Tuning a helical minibinder against a Xanthomonas endoglucanase

The target is the major extracellular endoglucanase of Xanthomonas, a cellulose-cleaving enzyme. The sequence used here may cover only one domain.

Target sequence: MREDKMTLLRTLWGTVSSTTPTPTPTPTPTPSAGFSAKVIVDSKWNGGYCNRVQVTNAGTSSGTWAISLPVTGTVNNAWNVTWSQSGSTLKASGVDFNRTLAAGATAEFGFCAAG

The binding site spans several strands, bearing target W45, W79 and E108, and a loop containing target V95, D96 and F97. The binder has 76 residues and meets this surface with two helices.

Starting design: SARMREIRRLIRKLRSLIRRFLRDLRTQLRKLRRLIRNARSRESIQAVIDLIRQIIQMVIGILREIVKIIRAIEAQ

In silico complex, binder last:
């Protein structure tokens, strides 16, 4: 048991050390009123990237969310989200299980883009 | 009871999430099959690798949400 945790730590350290972080400017999402959004870069490579977005109801009552997010390239896959892309803007809103958020609650969606 | 209504609500959310996941996964696997069939060049092989990367990230993200719902059910 204890050796399994040490092996895990060594494995994770090797993975982190061999992965060069790419400095990427964080796009500034524009969430609907009362919501906040955070963009997390999960992976980036030559020709594409995948990000996730955490949307939090920063208000005091339950509500539904929508955001506009600057993106580079062409979004070709997104999950846990209703989405469309127009030019360099991703418009996103919730799906049935995550569209309504209680005060302080967070929904997460993700997407991948090429280019 | 209120507890049982919340559990049923969460199960409906989980069912919807799984249905969406299976649909999205089938769509991406069909795209992957097409890319593999047509992969003839270094560039098209790279596109296959990139799509596999994207599918892995999608699966991780969806599994994260599944676990969240299961934990909410267990908390009832």
């Amino acid at each position: 048991m204890r050796e399994d945790k040490m092996t895990l730590l060594r494995t994770l350290w090797g993975t982190v050390s061999s992965t060069t972080p790419t400095p990427t400017p964080t796009p500034t999402p524009t969430p609907s009123a009362g919501f906040s959004a955070k963009v997390i870069v999960d992976s980036k490579w030559n020709g594409g990237y995948c990000n996730r977005v955490q949307v939090t109801n920063a208000g005091t009552s339950s509500g539904t969310w929508a955001i506009s997010l600057p993106v580079t390239g062409t979004v070709n896959n997104a999950w846990n989200v209703t989405w469309s892309q127009s030019g360099s803007t991703l418009k996103a809103s919730g799906v049935d299980f995550n569209r309504t958020l209680a005060a302080g609650a967070t929904a997460e969606f993700g997407f991948c883009a090429a280019g | 009871s209120a507890r049982m209504r919340e559990i049923r609500r969460l199960i409906r959310k989980l069912r919807s999430l799984i249905r969406r996941f299976l649909r999205d996964l089938r769509t991406q696997l069909r795209k992957l099959r097409r890319l593999i069939r047509n992969a003839r060049s270094r560039e098209s092989i790279q596109a296959v690798i990139d799509l596999i990367r994207q599918i892995i990230q999608m699966v991780i993200g969806i599994l994260r949400e599944i676990v969240k719902i299961i934990r909410a059910i267990e908390a009832q």

All structures are computed, and every statement about binding is a prediction drawn from a modelled interface, with nothing measured. Each design is compared with its parent, the best design so far. Residues belong to the binder unless marked as the target's.

1. What does R53A, in helix 2, do? Result: Affinity is expected to stay about the same. R53 rests against target W45, while alanine makes no lasting contact. Arginine's long side chain suits an aromatic ring, but this contact appears dispensable. The starting design remains the parent.

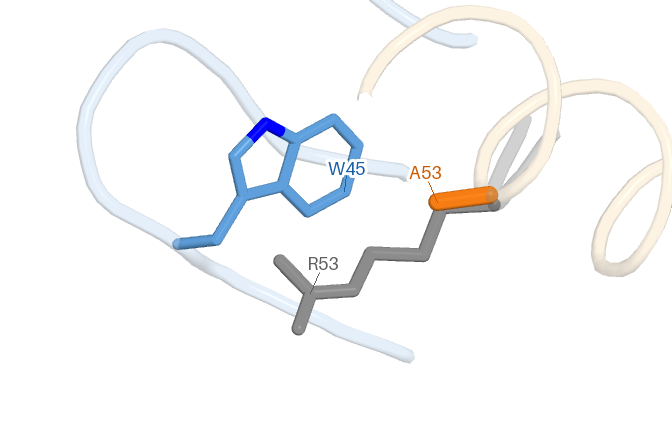
R53A beside target W45, with the old side chain gray, the new one orange and target residues blue. Throughout, dashed lines are the polar contacts of just the one model drawn; only those that persist from model to model count as bonds in the text.

2. How do R20K in helix 1 and R64V in helix 2 fare together? Result: The pair is expected to reduce affinity sharply and is dropped. Lysine keeps R20's contact with target V95 but, despite its positive charge, loses the salt bridge to target D96. Valine gives up R64's salt bridge to target E108 and its contact with target R52. Q57 newly meets target W79. Lost charge pairing probably explains the decline, though neither swap can be blamed alone.

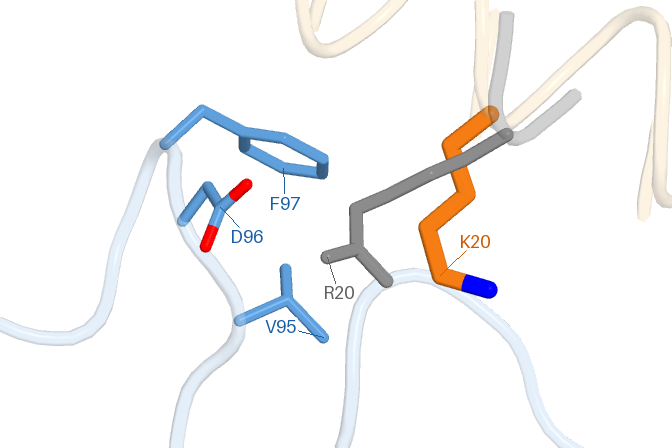
R20K beside target V95, D96 and F97.

3. What follows from I60R, in helix 2? Result: Little change in affinity is predicted, and the parent stays. Neither the hydrophobic isoleucine nor the longer, charged arginine holds a contact with the target in this design.

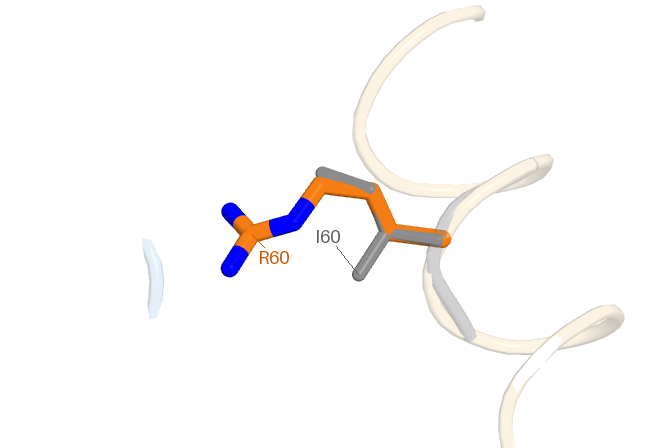
I60R, with the old binder overlaid on the new pose and no target residue near enough to draw.

4. What happens with S16H and K31S, both in helix 1? Result: These swaps are expected to reduce affinity and are left behind. The S16 hydroxyl hydrogen-bonds to target D96, whereas the bulkier histidine merely leans against it. K31 grazes target N76, and S31 has no stable partner. The lost hydrogen bond is a plausible cause, but the swaps are not tested separately.

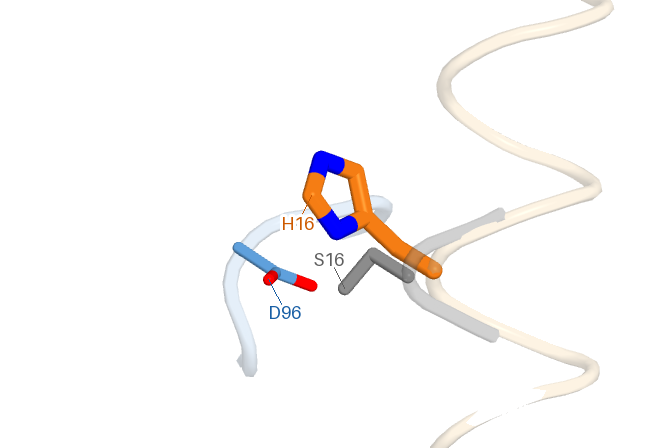
S16H beside target D96.

5. How does Q57A, in helix 2, compare? Result: It is expected to enhance affinity, and this design becomes the parent. Glutamine and alanine both lie against target C50, so a change of partner does not explain the gain. A methyl group may simply fit this spot more easily than a longer, polar side chain.

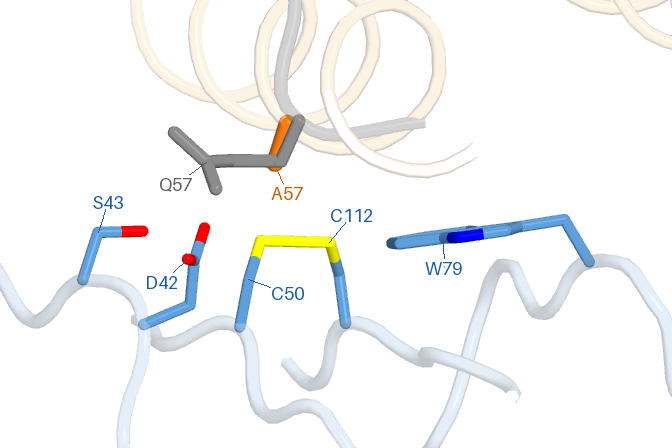
Q57A among target D42, S43, C50, W79 and C112.

6. What does R20N do in helix 1? Result: A large reduction in affinity is expected, so R20 stays. Arginine lies along target V95 and F97 and forms a salt bridge with target D96. The short, neutral asparagine offers only a hydrogen bond to that aspartate. New contacts from Q28 to target N77 and from Q54 to target N76 do not compensate, suggesting that arginine's reach and charge suit this loop.

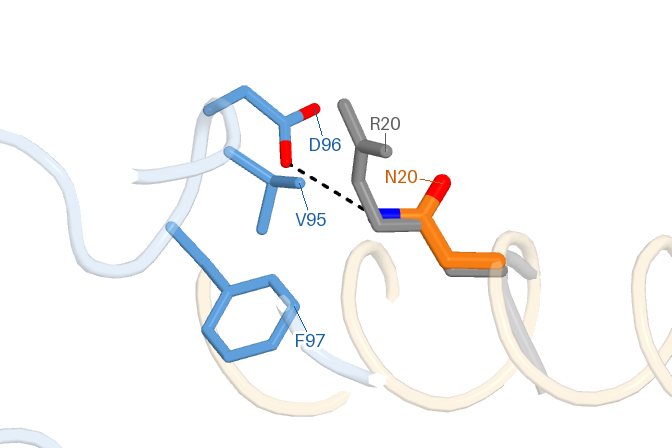
R20N near target V95, D96 and F97, with the old binder overlaid on the new pose.

7. What comes of combining D24Q in helix 1 with I60R in helix 2? Result: Together they are expected to enhance affinity, and both enter the parent. D24 only brushes target W79. The longer, neutral glutamine settles against that ring and hydrogen-bonds to target N77 and the backbone of target A78. R60 forms a salt bridge with target D42, where isoleucine had no partner. I60R alone changed little in design 3, which hints at a role for Q24, but that design had a different parent and lacked the bridge, so the credit remains uncertain.

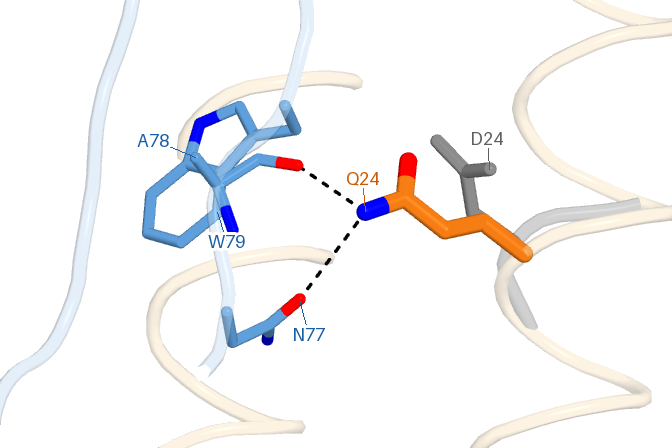
D24Q beside target N77, A78 and W79.

8. Does R53K, in helix 2, matter? Result: Predicted affinity holds about level, and the parent is unchanged. Lysine preserves both the positive charge and the contact with target W45, so either flexible chain seems to serve.

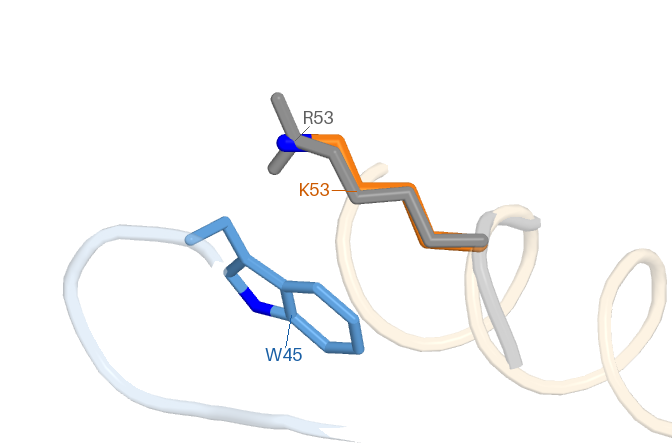
R53K beside target W45.

9. What about reversing a charge in helix 1 with R20E? Result: This is expected to reduce affinity and is not kept. Glutamate loses arginine's hold on target V95, D96 and F97, and Q24 loses its hydrogen bond to target N77. An acid cannot replace arginine's pairing with an aspartate, which probably contributes. The decline is milder than with R20N, but the parents differ and the contacts do not explain the gap.

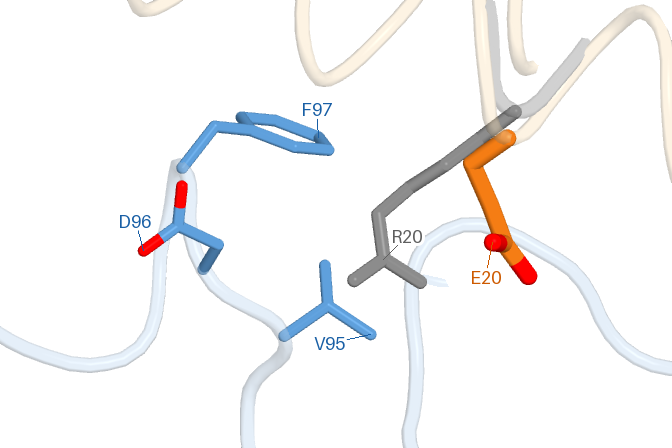
R20E beside target V95, D96 and F97.

10. How does I62N, in helix 2, fare? Result: Enhanced affinity is expected, making this the new parent. Isoleucine's contact with target W79 gives way to a hydrogen bond from asparagine to target N80. Q28 and Q54 also gain hydrogen bonds to target N77, while Q54 leaves target W45. Amides can both donate and accept hydrogen bonds, and this polar network apparently outweighs the lost packing.

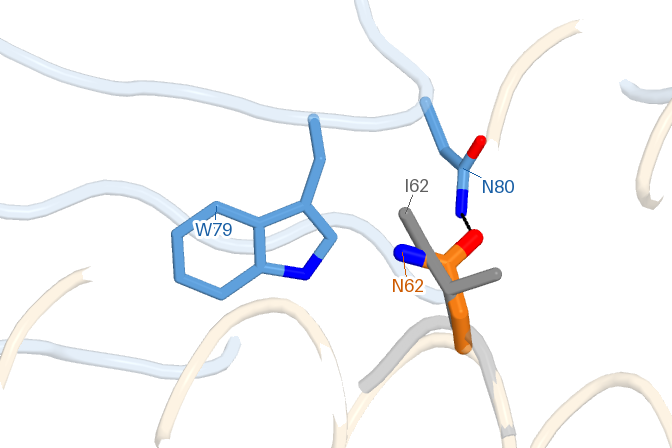
I62N beside target W79 and N80.

11. What is the effect of A57F, in helix 2? Result: The swap is expected to reduce affinity, so alanine stays. Phenylalanine touches target C50 and W79, as A57 does in the parent, and also reaches target D42. However, R60 loses its salt bridge to that aspartate, and Q28 and Q54 lose their hydrogen bonds to target N77, with Q54 returning to target W45. Alongside design 5, this suggests that bulk here disturbs neighboring interactions.

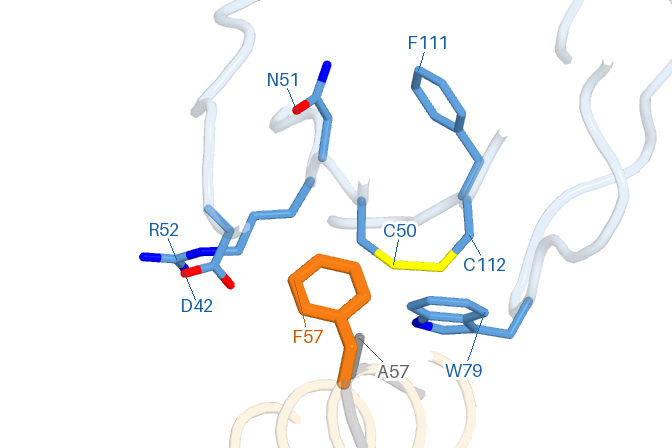
A57F among target residues including D42, C50 and W79.

12. What does K68V do, late in helix 2? Result: No appreciable shift in affinity is expected, and the parent stands. K68 hydrogen-bonds to the backbone of target T106. Valine's side chain cannot do so and finds no other partner, suggesting that the bond contributes little.

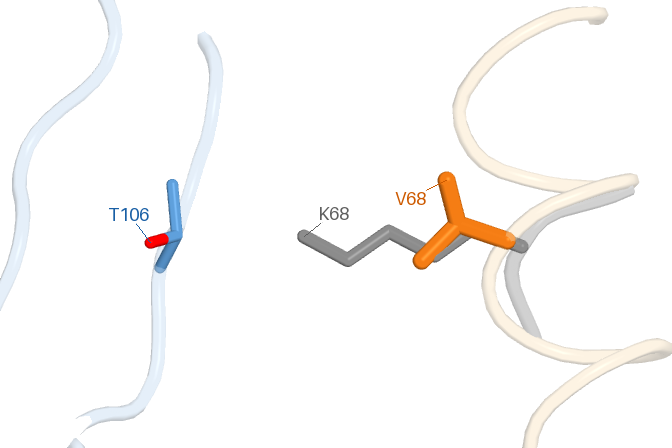
K68V beside target T106.

13. How does K68Y compare at the same position? Result: Affinity is again expected to be similar, and the swap is not adopted. Although tyrosine carries a hydroxyl, it neither replaces lysine's bond to target T106 nor settles its ring on the target.

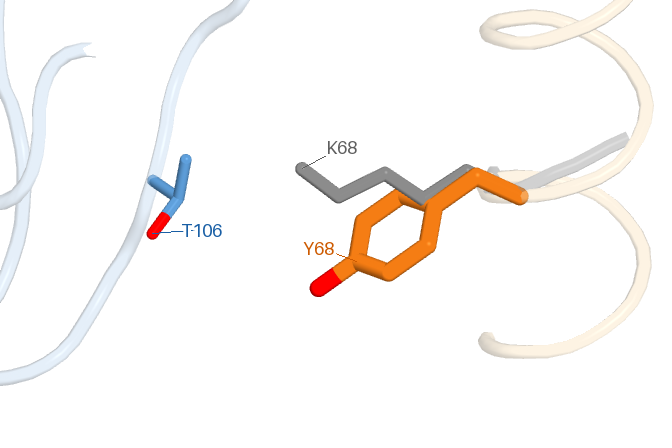
K68Y beside target T106.

14. What happens with R5A and Q24N, both in helix 1? Result: The pair leaves predicted affinity roughly unchanged, and the parent is retained. Position 5 engages the target in neither form. Asparagine, one carbon shorter than Q24, loses the hydrogen bonds to target N77 and A78 and only skims target A78 and W79. The contacts do not explain this tolerance, which cautions against treating Q24's bonds as essential.

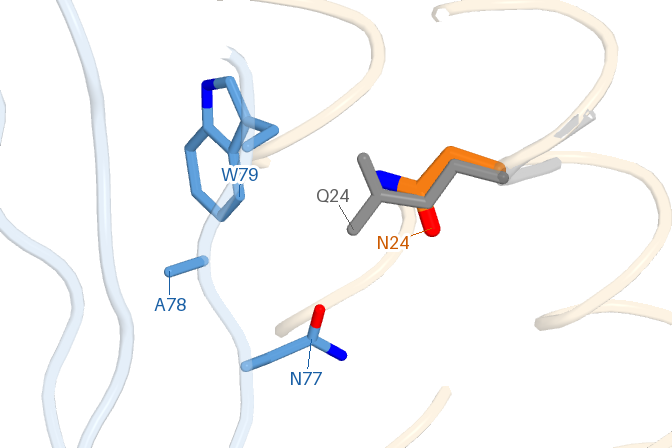
Q24N beside target N77, A78 and W79.

15. What does an aromatic swap, R53W, do in helix 2? Result: Expected affinity remains close to the parent's, so R53 stays. Tryptophan takes over arginine's contact with target W45. Q54 gains packing against that ring while D50 loses it, perhaps an even trade.

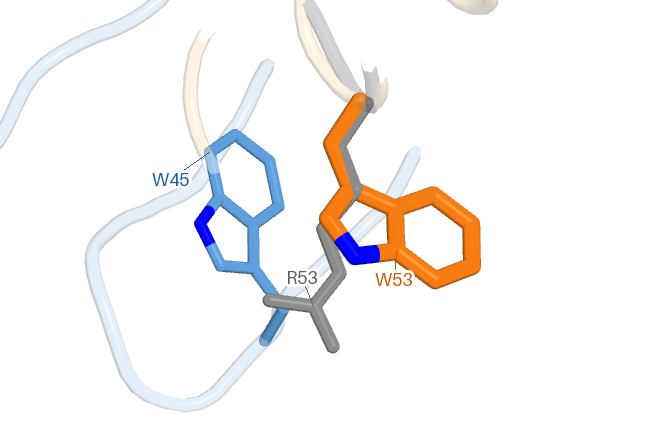
R53W beside target W45.

16. How do the helix 2 neighbors R53L and Q54I fare? Result: They are expected to have little net effect on affinity and are not carried forward. Leucine maintains R53's contact with target W45. Isoleucine loses Q54's hydrogen bond to target N77, but still touches target N77 and C112 and adds target W45. Hydrophobic packing may offset the missing bond.

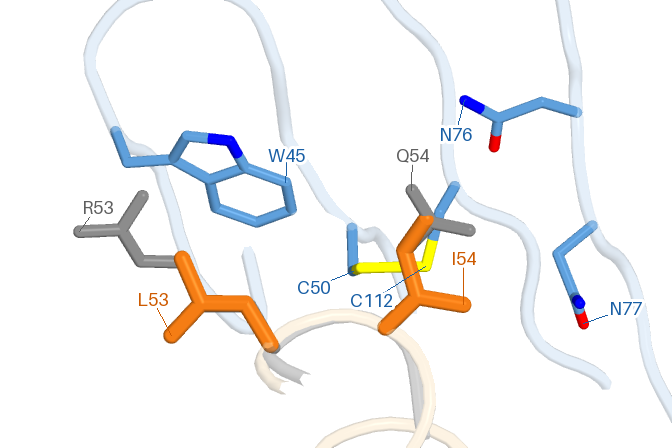
Q54I and R53L near target W45, C50, N76, N77 and C112.

17. What follows from K68M, in helix 2? Result: Predicted affinity scarcely moves, and the parent stays. Methionine is long and flexible like lysine, but lacks the amino group that bonds to target T106. E65 also no longer sits close to the like-charged target E108, with no evident net benefit.

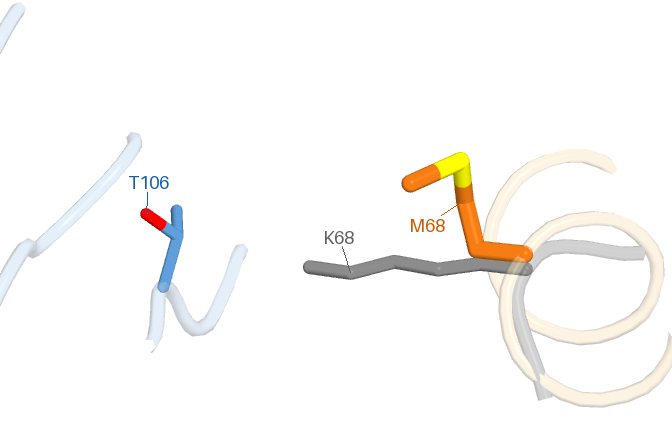
K68M beside target T106.

18. What comes of R42P with E65Q, both in helix 2? Result: Comparable affinity is expected, and neither swap is kept. Position 42 has no lasting target partner before or after. Neutral Q65 only grazes target E108 and removes the pairing of like charges, so that repulsion may be minor.

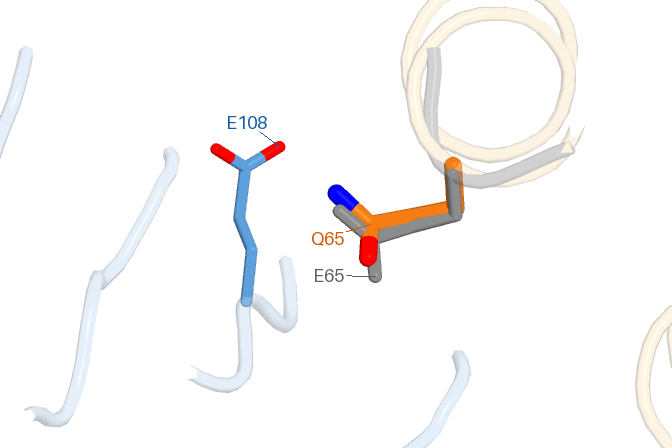
E65Q beside target E108.

19. What does K68L do in helix 2? Result: Affinity is expected to remain much the same, leaving the parent in place. Leucine loses the backbone hydrogen bond to target T106 and establishes nothing new. Like the other swaps here, it suggests a permissive position.

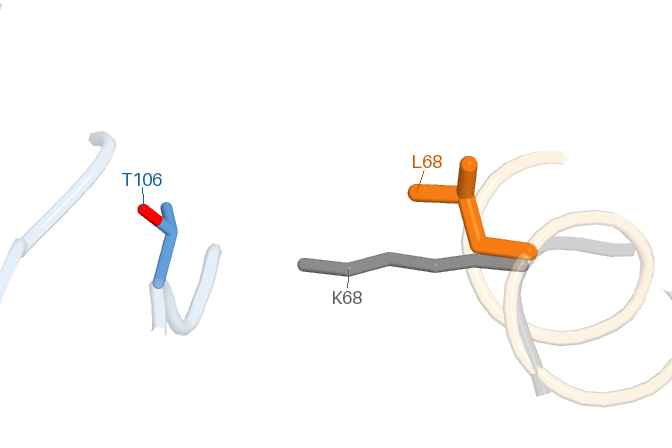
K68L beside target T106.

The best of the series is design 10, which carries D24Q, Q57A, I60R and I62N. Together these swaps are expected to enhance affinity greatly over the starting design, and the interface is predicted with confidence.

Final design: SARMREIRRLIRKLRSLIRRFLRQLRTQLRKLRRLIRNARSRESIQAVIDLIRQIIAMVRGNLREIVKIIRAIEAQ

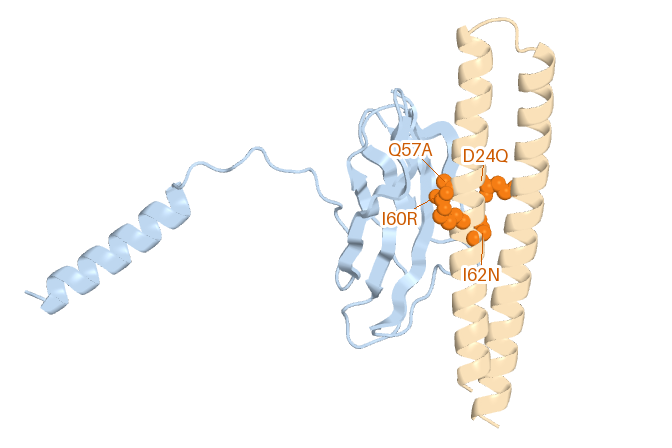
The final complex, with the target pale blue, the binder pale orange and side chains that differ from the start as orange spheres.

On helix 1, the predictions favor arginine at 20, pairing with target D96 while lying along target V95 and F97. K13 and L17 also meet target F97 but are untested. Serine at 16 and a neutral amide at 24 look suitable, although the evidence comes from paired swaps.

On helix 2, they favor a small residue at 57, against target C50 and W79, and asparagine at 62, bonding to target N80 while Q28 and Q54 bond to target N77. Arginines at 60 and 64 complement target D42 and E108, though the contributions of these salt bridges are not isolated. Positions 53 and 68 accept varied side chains, and 54 and 65 tolerate the paired swaps tried.

The models argue most clearly against replacing R20 or adding bulk at 57, and more tentatively against disturbing S16 or R64. Overall, they favor a binder that fits closely around target W79 and offers well-placed polar partners to the surrounding acids and asparagines.